Interviewer: What is the target, and where does the binder sit?

Designer: It is a bacterial protein of the histidine phosphatase family, possibly a single domain of it. The site is made mostly of loops and helices, which a 70-residue minibinder meets chiefly with its third helix. Every structure and binding effect we discuss is computed, not measured.

Interviewer: The target sequence is: MTKIILVRHGEASASWEESSDPGLSNLGINQAEECSSILLKLEDIDNFDLKSSPLKRAIETAEKLKIKLNKNLLIDPAFAEIPSPGVSLQNRQQWLKEIFNQKVDELEKPQKNWHKKIISEIKKIEKPTIIFSHFMVINTIVAHIEKNPSMVCFYPDNCSITELNKKENEIELLSLGNQLSSTIN

The starting binder, our first incumbent, is: SDEEIRAEFERLKELYGKSTDPKEKIRLFDEIDELGKKATDPNLQEKFALYLDNNDIEYMFLVKYEKENQ

Here is the predicted structure of the unmutated complex.
Amino acid sequence: MTKIILVRHGEASASWEESSDPGLSNLGINQAEECSSILLKLEDIDNFDLKSSPLKRAIETAEKLKIKLNKNLLIDPAFAEIPSPGVSLQNRQQWLKEIFNQKVDELEKPQKNWHKKIISEIKKIEKPTIIFSHFMVINTIVAHIEKNPSMVCFYPDNCSITELNKKENEIELLSLGNQLSSTIN
Amino acid sequence: SDEEIRAEFERLKELYGKSTDPKEKIRLFDEIDELGKKATDPNLQEKFALYLDNNDIEYMFLVKYEKENQ
Repeated sequence: MTKIILVRHGEASASWEESSDPGLSNLGINQAEECSSILLKLEDIDNFDLKSSPLKRAIETAEKLKIKLNKNLLIDPAFAEIPSPGVSLQNRQQWLKEIFNQKVDELEKPQKNWHKKIISEIKKIEKPTIIFSHFMVINTIVAHIEKNPSMVCFYPDNCSITELNKKENEIELLSLGNQLSSTIN
Repeated sequence: SDEEIRAEFERLKELYGKSTDPKEKIRLFDEIDELGKKATDPNLQEKFALYLDNNDIEYMFLVKYEKENQ
């Protein structure tokens, strides 16, 4: 049996100077530090592989644990956030609203290919692994396990920790990460 | 002008980041979105798009929460 842990990146910064691939905000850095401390307490943590999305916010979230374990971080493009090719900057918000309400079989080809690639890559994992990734990637994996046809099935918070167990070719959900909540103050 | 738009963007971002009121955050997000539509500089347009992308999941959650808990 192989444990797979999904971590949503910490809060991203949208500073003027980080226009295309923002890193973490100050709050995001604190979230990543707290997340790394929780993960260090996992049983058998020294045997976990570390993987990340290629996006800066995910890499920076993973960096805290990487340093503490003195391990390599493997970058896997399959775990990058949902692509939006051909969507103009002014249409991105509306497009994402549509995605939030779609079923997987309603996706256009680029997003269907992205979806299939994520599932393919998760099924190849044969060792305990922590994956630092994004909201829609985590939803893709959990919805697949739950046989839920929707693009969004839960609202993982920044640095939330979702636990899966893989046995042969079957993956089961052990626990959902903390979700976004009404207690924003 | 794009100079004025950039200055207002920085102000609204600060207010959004400090806010703990769901209704206020929804309003501020909407104001940032509308402000960005006025920008003509492609680099400034990209800054708006990235900011909105980074916060749209929280925005969607807040809208759903407020609708269900009126």

If the binder takes the edit D56L, does binding suffer?

Designer: No, predicted binding improves, and this candidate becomes the incumbent. The aspartate, on the third helix, lies against the target's L96. Leucine keeps that contact and adds the target's Q93, while binder P22 meets target S182. The benefit may come from removing a charge beside a hydrophobic side chain.

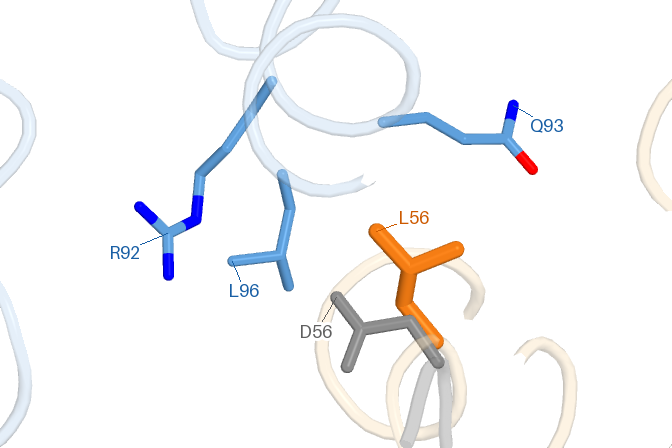
D56L beside target R92, Q93 and L96, with the old side chain gray, the new one orange and target residues blue. Each close-up shows one of several predicted models, with close polar atoms joined by dashes; the text goes by what most predictions agree on, which may be fewer bonds.

Interviewer: Could F61N boost affinity?

Designer: No, it is predicted to stay level, so the incumbent stands. The third-helix phenylalanine touches the target's Y155, L180 and S181. Asparagine keeps only Y155, so the ring's wider reach appears dispensable here.

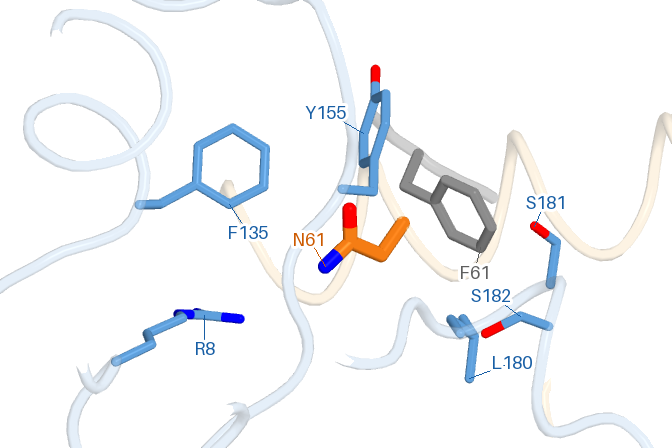
F61N with target Y155, L180 and S181.

Interviewer: How does T20Y rank against the incumbent?

Designer: Level in the predictions, and it is not kept. This binder loop threonine grazes the target's S182 and N185. Tyrosine settles against N185, but fuller contact with the very end of the target chain seems to count for little.

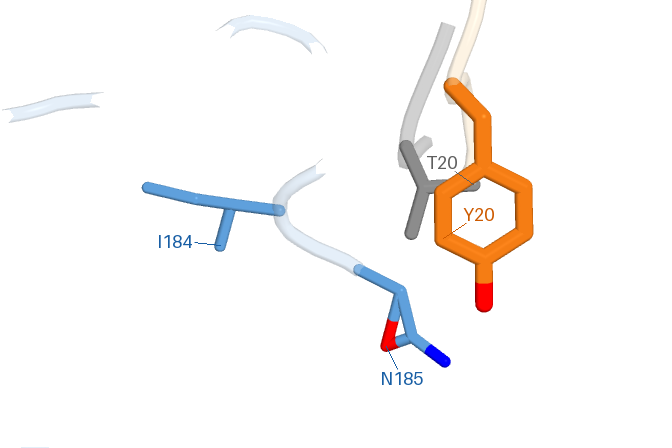
T20Y near target I184 and N185.

Interviewer: What does Y59W do to the strength of the complex?

Designer: Nothing notable, as modelled. The tyrosine on the third helix only brushes the target's K97. The larger tryptophan rests against that lysine, and binder P22 reaches target I184, yet the candidate gains nothing, so tyrosine stays.

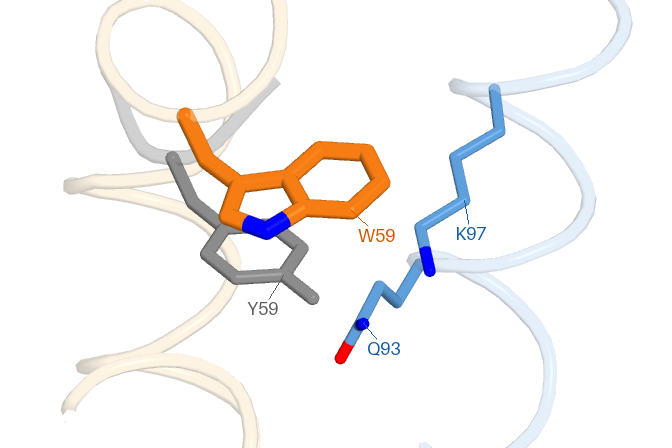
Y59W beside target Q93 and K97.

Interviewer: Would binding suffer with S19Y?

Designer: No, it is expected to hold steady. Neither side chain at this binder loop position has a lasting contact with the target. Elsewhere, contacts form with target Q93 and K97, and one with target A14 disappears. The edit is set aside.

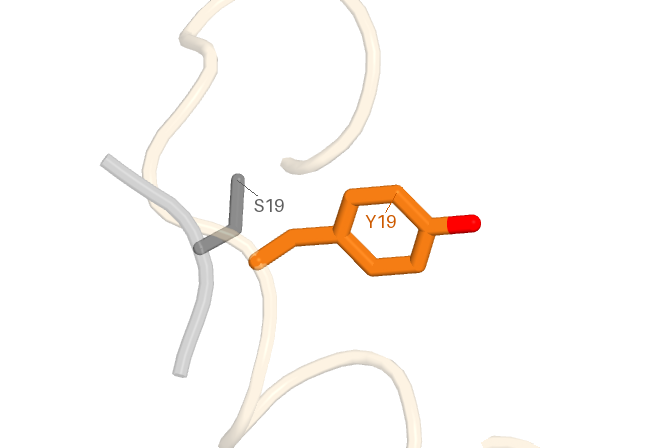
S19Y on the binder, with no target residue near enough to draw.

Interviewer: Could E58S tighten binding?

Designer: No, predicted binding falls sharply, and the glutamate stays. It sits on the third helix with no consistent target contact, yet the serine candidate cannot be placed reliably on the target. The contacts don't explain this. Glutamate favors helices more than serine does, so it may support the binder's own shape.

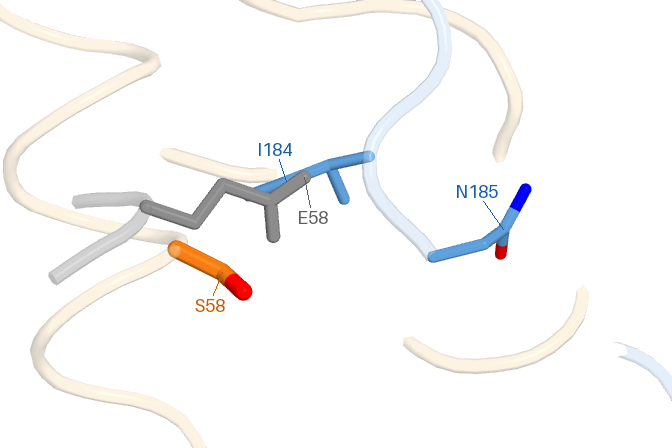
E58S with target I184 and N185.

Interviewer: Where does F61S rank?

Designer: Level with the incumbent in predicted binding, so it is not carried forward. Like asparagine, serine keeps target Y155 and gives up L180 and S181. The binder also shifts, gaining contacts with target Q93 and K97 while losing some with F100 and S182. Those changes may offset each other.

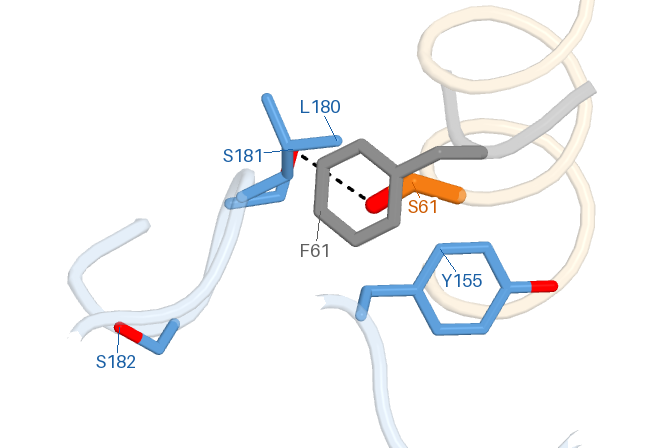
F61S among target Y155, L180, S181 and S182.

Interviewer: How does L50W affect the strength of the complex?

Designer: Very little, by prediction. This third-helix leucine lies against the target's S20 and L89, both in loops. Tryptophan keeps both and adds target S19, but extra bulk alone brings no evident benefit, and the incumbent stands.

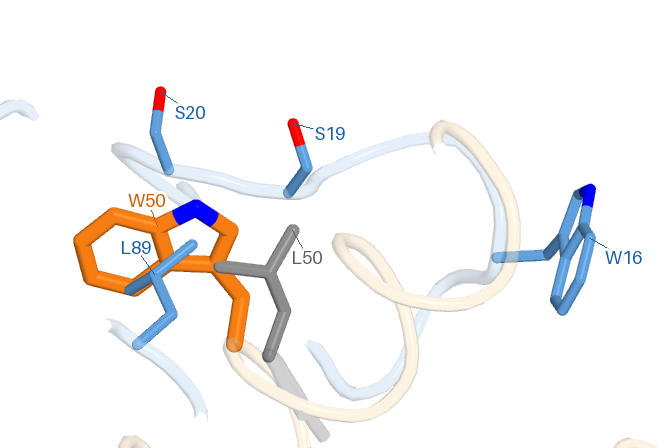
L50W beside target W16, S19, S20 and L89.

Interviewer: If K47I is made, does binding suffer?

Designer: No, computed binding holds steady. At this third-helix position, lysine and isoleucine both lean on the target's W16, suggesting that either hydrocarbon surface suits the ring. Hydrogen bonds appear elsewhere, to target Q93 and the backbone of target S13, while contacts with target L89 and S182 are lost. Lysine stays.

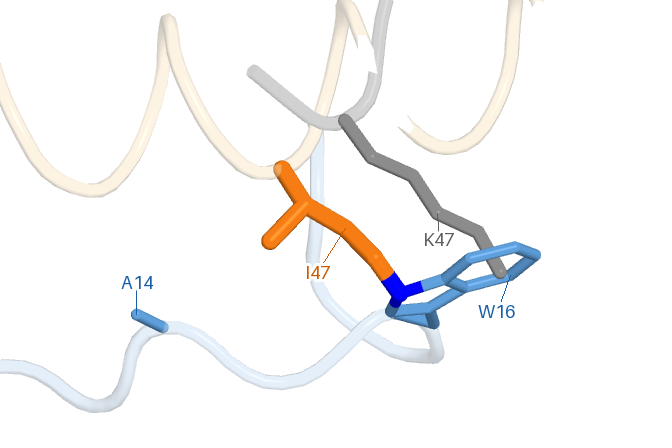
K47I next to target A14 and W16.

Interviewer: Could F61P raise affinity?

Designer: No, it is predicted to reduce it, and the edit is dropped. Where phenylalanine rests on target Y155, L180 and S181, the proline candidate has no dependable bound arrangement. Proline lacks the backbone hydrogen used in helical bonding, so it may distort this stretch of helix.

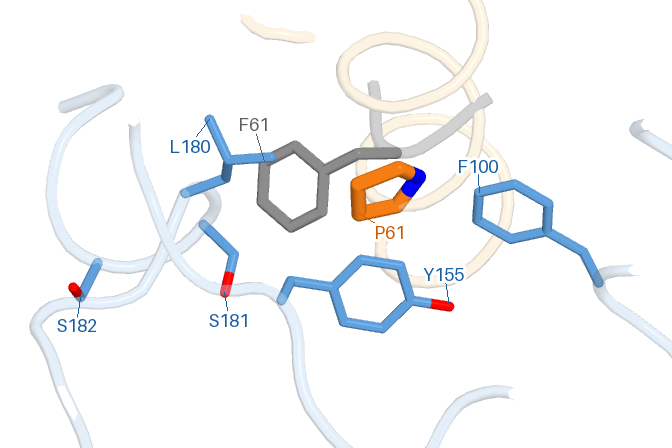
F61P with target F100, Y155, L180 and S181.

Interviewer: How should L56S be ranked?

Designer: Level with the incumbent, as computed, so leucine remains. Serine only skims the target's Q93 and L96, which leucine contacts fully. That suggests the earlier gain at this position owes more to losing aspartate than to leucine's packing.

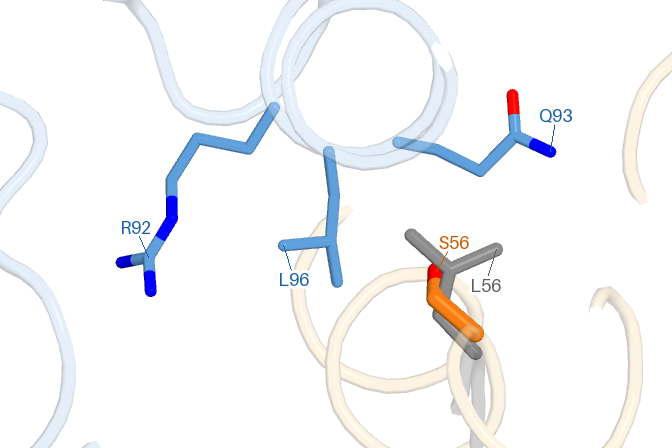
L56S beside target R92, Q93 and L96.

Interviewer: What does L50N do to the complex?

Designer: It strengthens it in the predictions, and this candidate becomes the incumbent. Leucine's contacts with target S20 and L89 give way to hydrogen bonds with the backbone of target E18 and S19, plus packing against S19. A loop can leave backbone groups available, and asparagine's amide can pair with them. That may be why it helps where the bulkier tryptophan does not.

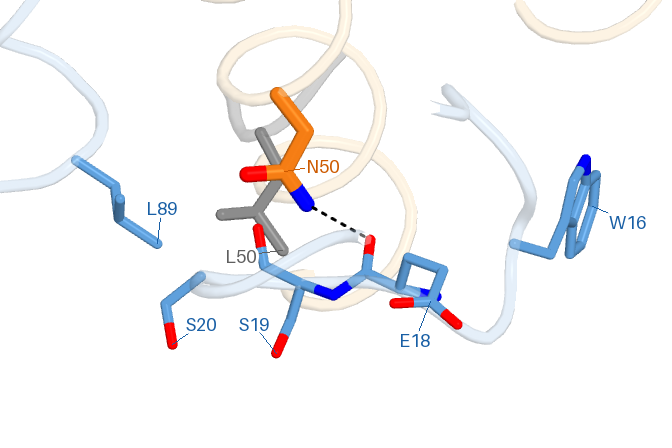
L50N with target E18, S19, S20 and L89.

Interviewer: Would binding suffer with F61I?

Designer: Yes, predicted binding suffers badly, so phenylalanine stays. Its ring now touches target Y155, L180, S181 and S182. Isoleucine keeps Y155 but turns to target F100 and F135, and the binder shifts, taking its L56 and Y59 off target K97. Since small residues are tolerated here in the previous incumbent, the likelier culprit is a branched hydrophobic side chain drawing the helix out of position.

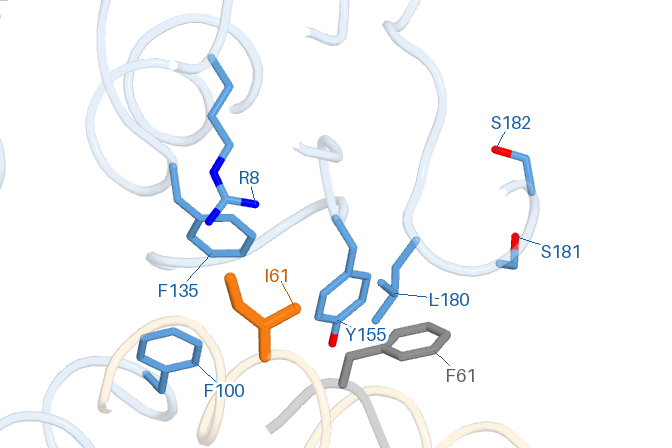
F61I among target F100, F135, Y155 and L180.

Interviewer: Could F61Y boost binding?

Designer: No, it is expected to stay level, and the incumbent is unchanged. Tyrosine holds the target's Y155, L180 and S181 and trades S182 for I184. The ring appears to do much the same job with or without a hydroxyl.

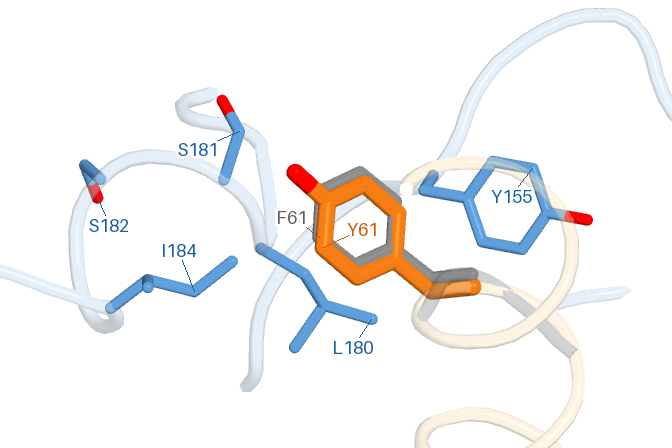
F61Y beside target Y155, L180, S181 and I184.

Interviewer: Where does E46T stand against the incumbent?

Designer: Level in modelled binding, so it is not adopted. The third-helix glutamate just reaches target L89, whereas threonine sits against target E18. The backbone of binder A49 gains a hydrogen bond to target Q93, but binder N50 loses its bond to target E18, perhaps an even exchange.

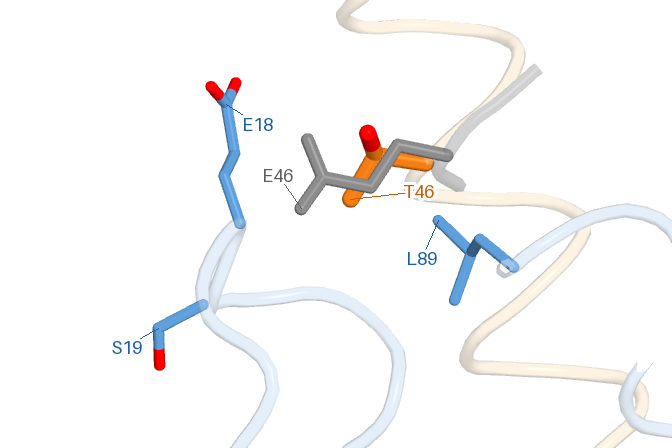
E46T near target E18, S19 and L89.

Interviewer: What does I57P do to the strength of the complex?

Designer: It is predicted to strengthen it greatly, making this candidate the incumbent. Both residues, on the third helix, lie against the target's F100 and F135, so the visible changes are elsewhere. Binder R6 meets target W16, binder K13 hydrogen-bonds to the backbone of target A14, and binder D33 forms a salt bridge with target K97. Binder F29 leaves target Q93, and binder N50 loses its bond to target E18. Proline often disrupts helices, but here its compact, rigid ring may fit the two aromatics in a way that seats the other helices better.

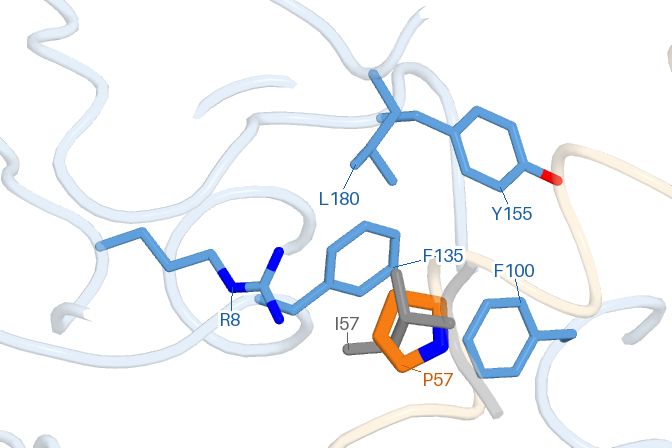
I57P with target F100, F135 and Y155.

Interviewer: If L56N is made, does binding suffer?

Designer: No, it holds steady in the predictions, and leucine is retained. Leucine now touches target L96, K97 and F100, while asparagine keeps only L96. The salt bridge to target K97 goes, and contacts with target L89 and Q90 appear elsewhere. Asparagine resembles aspartate without the charge, which again points to charge as the original problem.

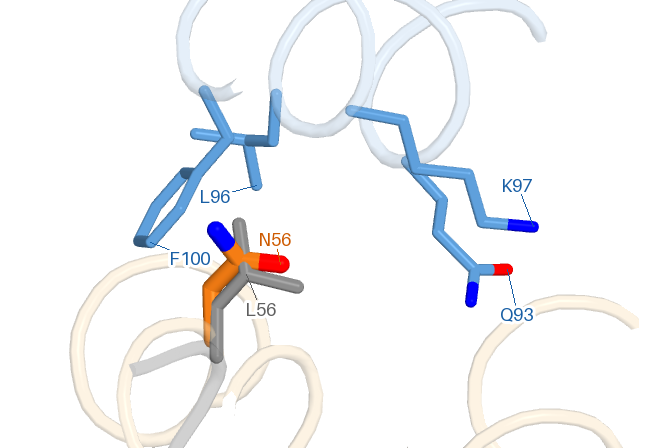
L56N beside target Q93, L96, K97 and F100.

Interviewer: Could P57M increase affinity?

Designer: No, predicted affinity drops steeply, and proline stays. Methionine keeps target F100 and F135 and even adds M136, but the binder's D33, E46 and K47 lose contacts with the target's Q93, S20 and E18, respectively. A long, flexible side chain may undo the seating that proline allows.

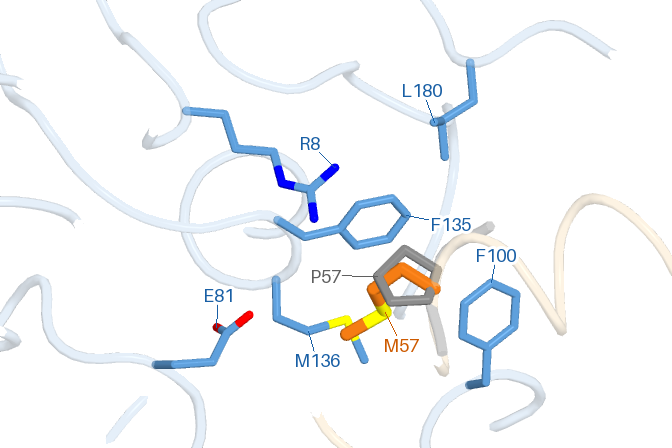
P57M among target F100, F135 and M136.

Interviewer: Which candidate is best overall?

Designer: The one carrying L50N+D56L+I57P. Its predicted binding is far better than that of the starting binder, and its interface is modelled with confidence.

Its sequence is: SDEEIRAEFERLKELYGKSTDPKEKIRLFDEIDELGKKATDPNLQEKFANYLDNNLPEYMFLVKYEKENQ

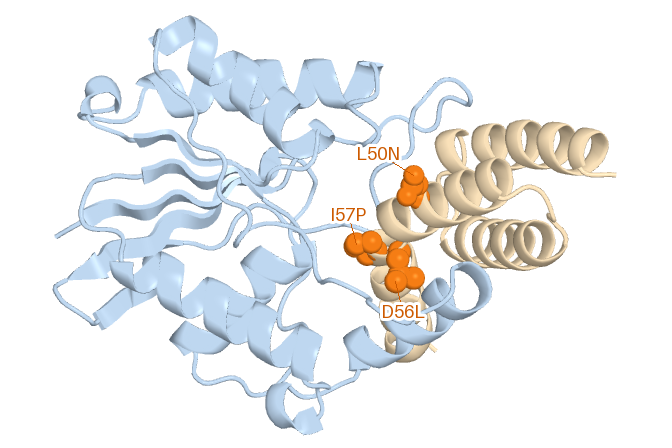
The whole final complex, with the target pale blue, the binder pale orange and the side chains of L50N+D56L+I57P as orange spheres.

Interviewer: So what does this target want from a binder?

Designer: The predictions favor a third helix that is polar in one part and hydrophobic in the next. Binder position 50 does best with asparagine, which in the final complex bonds to the backbone of target S20. Nearby, binder K47 lies on target W16, and binder D53 pairs with target R92, though no edit tests that pair.

Further along the binder, position 57 favors compact proline against target F100 and F135, well ahead of isoleucine or methionine. Position 56, beside target L96, favors an uncharged residue, with leucine, serine and asparagine all serving. Position 61, beside target Y155, accepts phenylalanine, tyrosine or a small polar residue.

The predictions argue against aspartate at 56, isoleucine or proline at 61, and serine in place of binder E58, even though that glutamate has no lasting contact with the target. Larger aromatics at binder positions 19, 20, 50 and 59 bring no expected gain.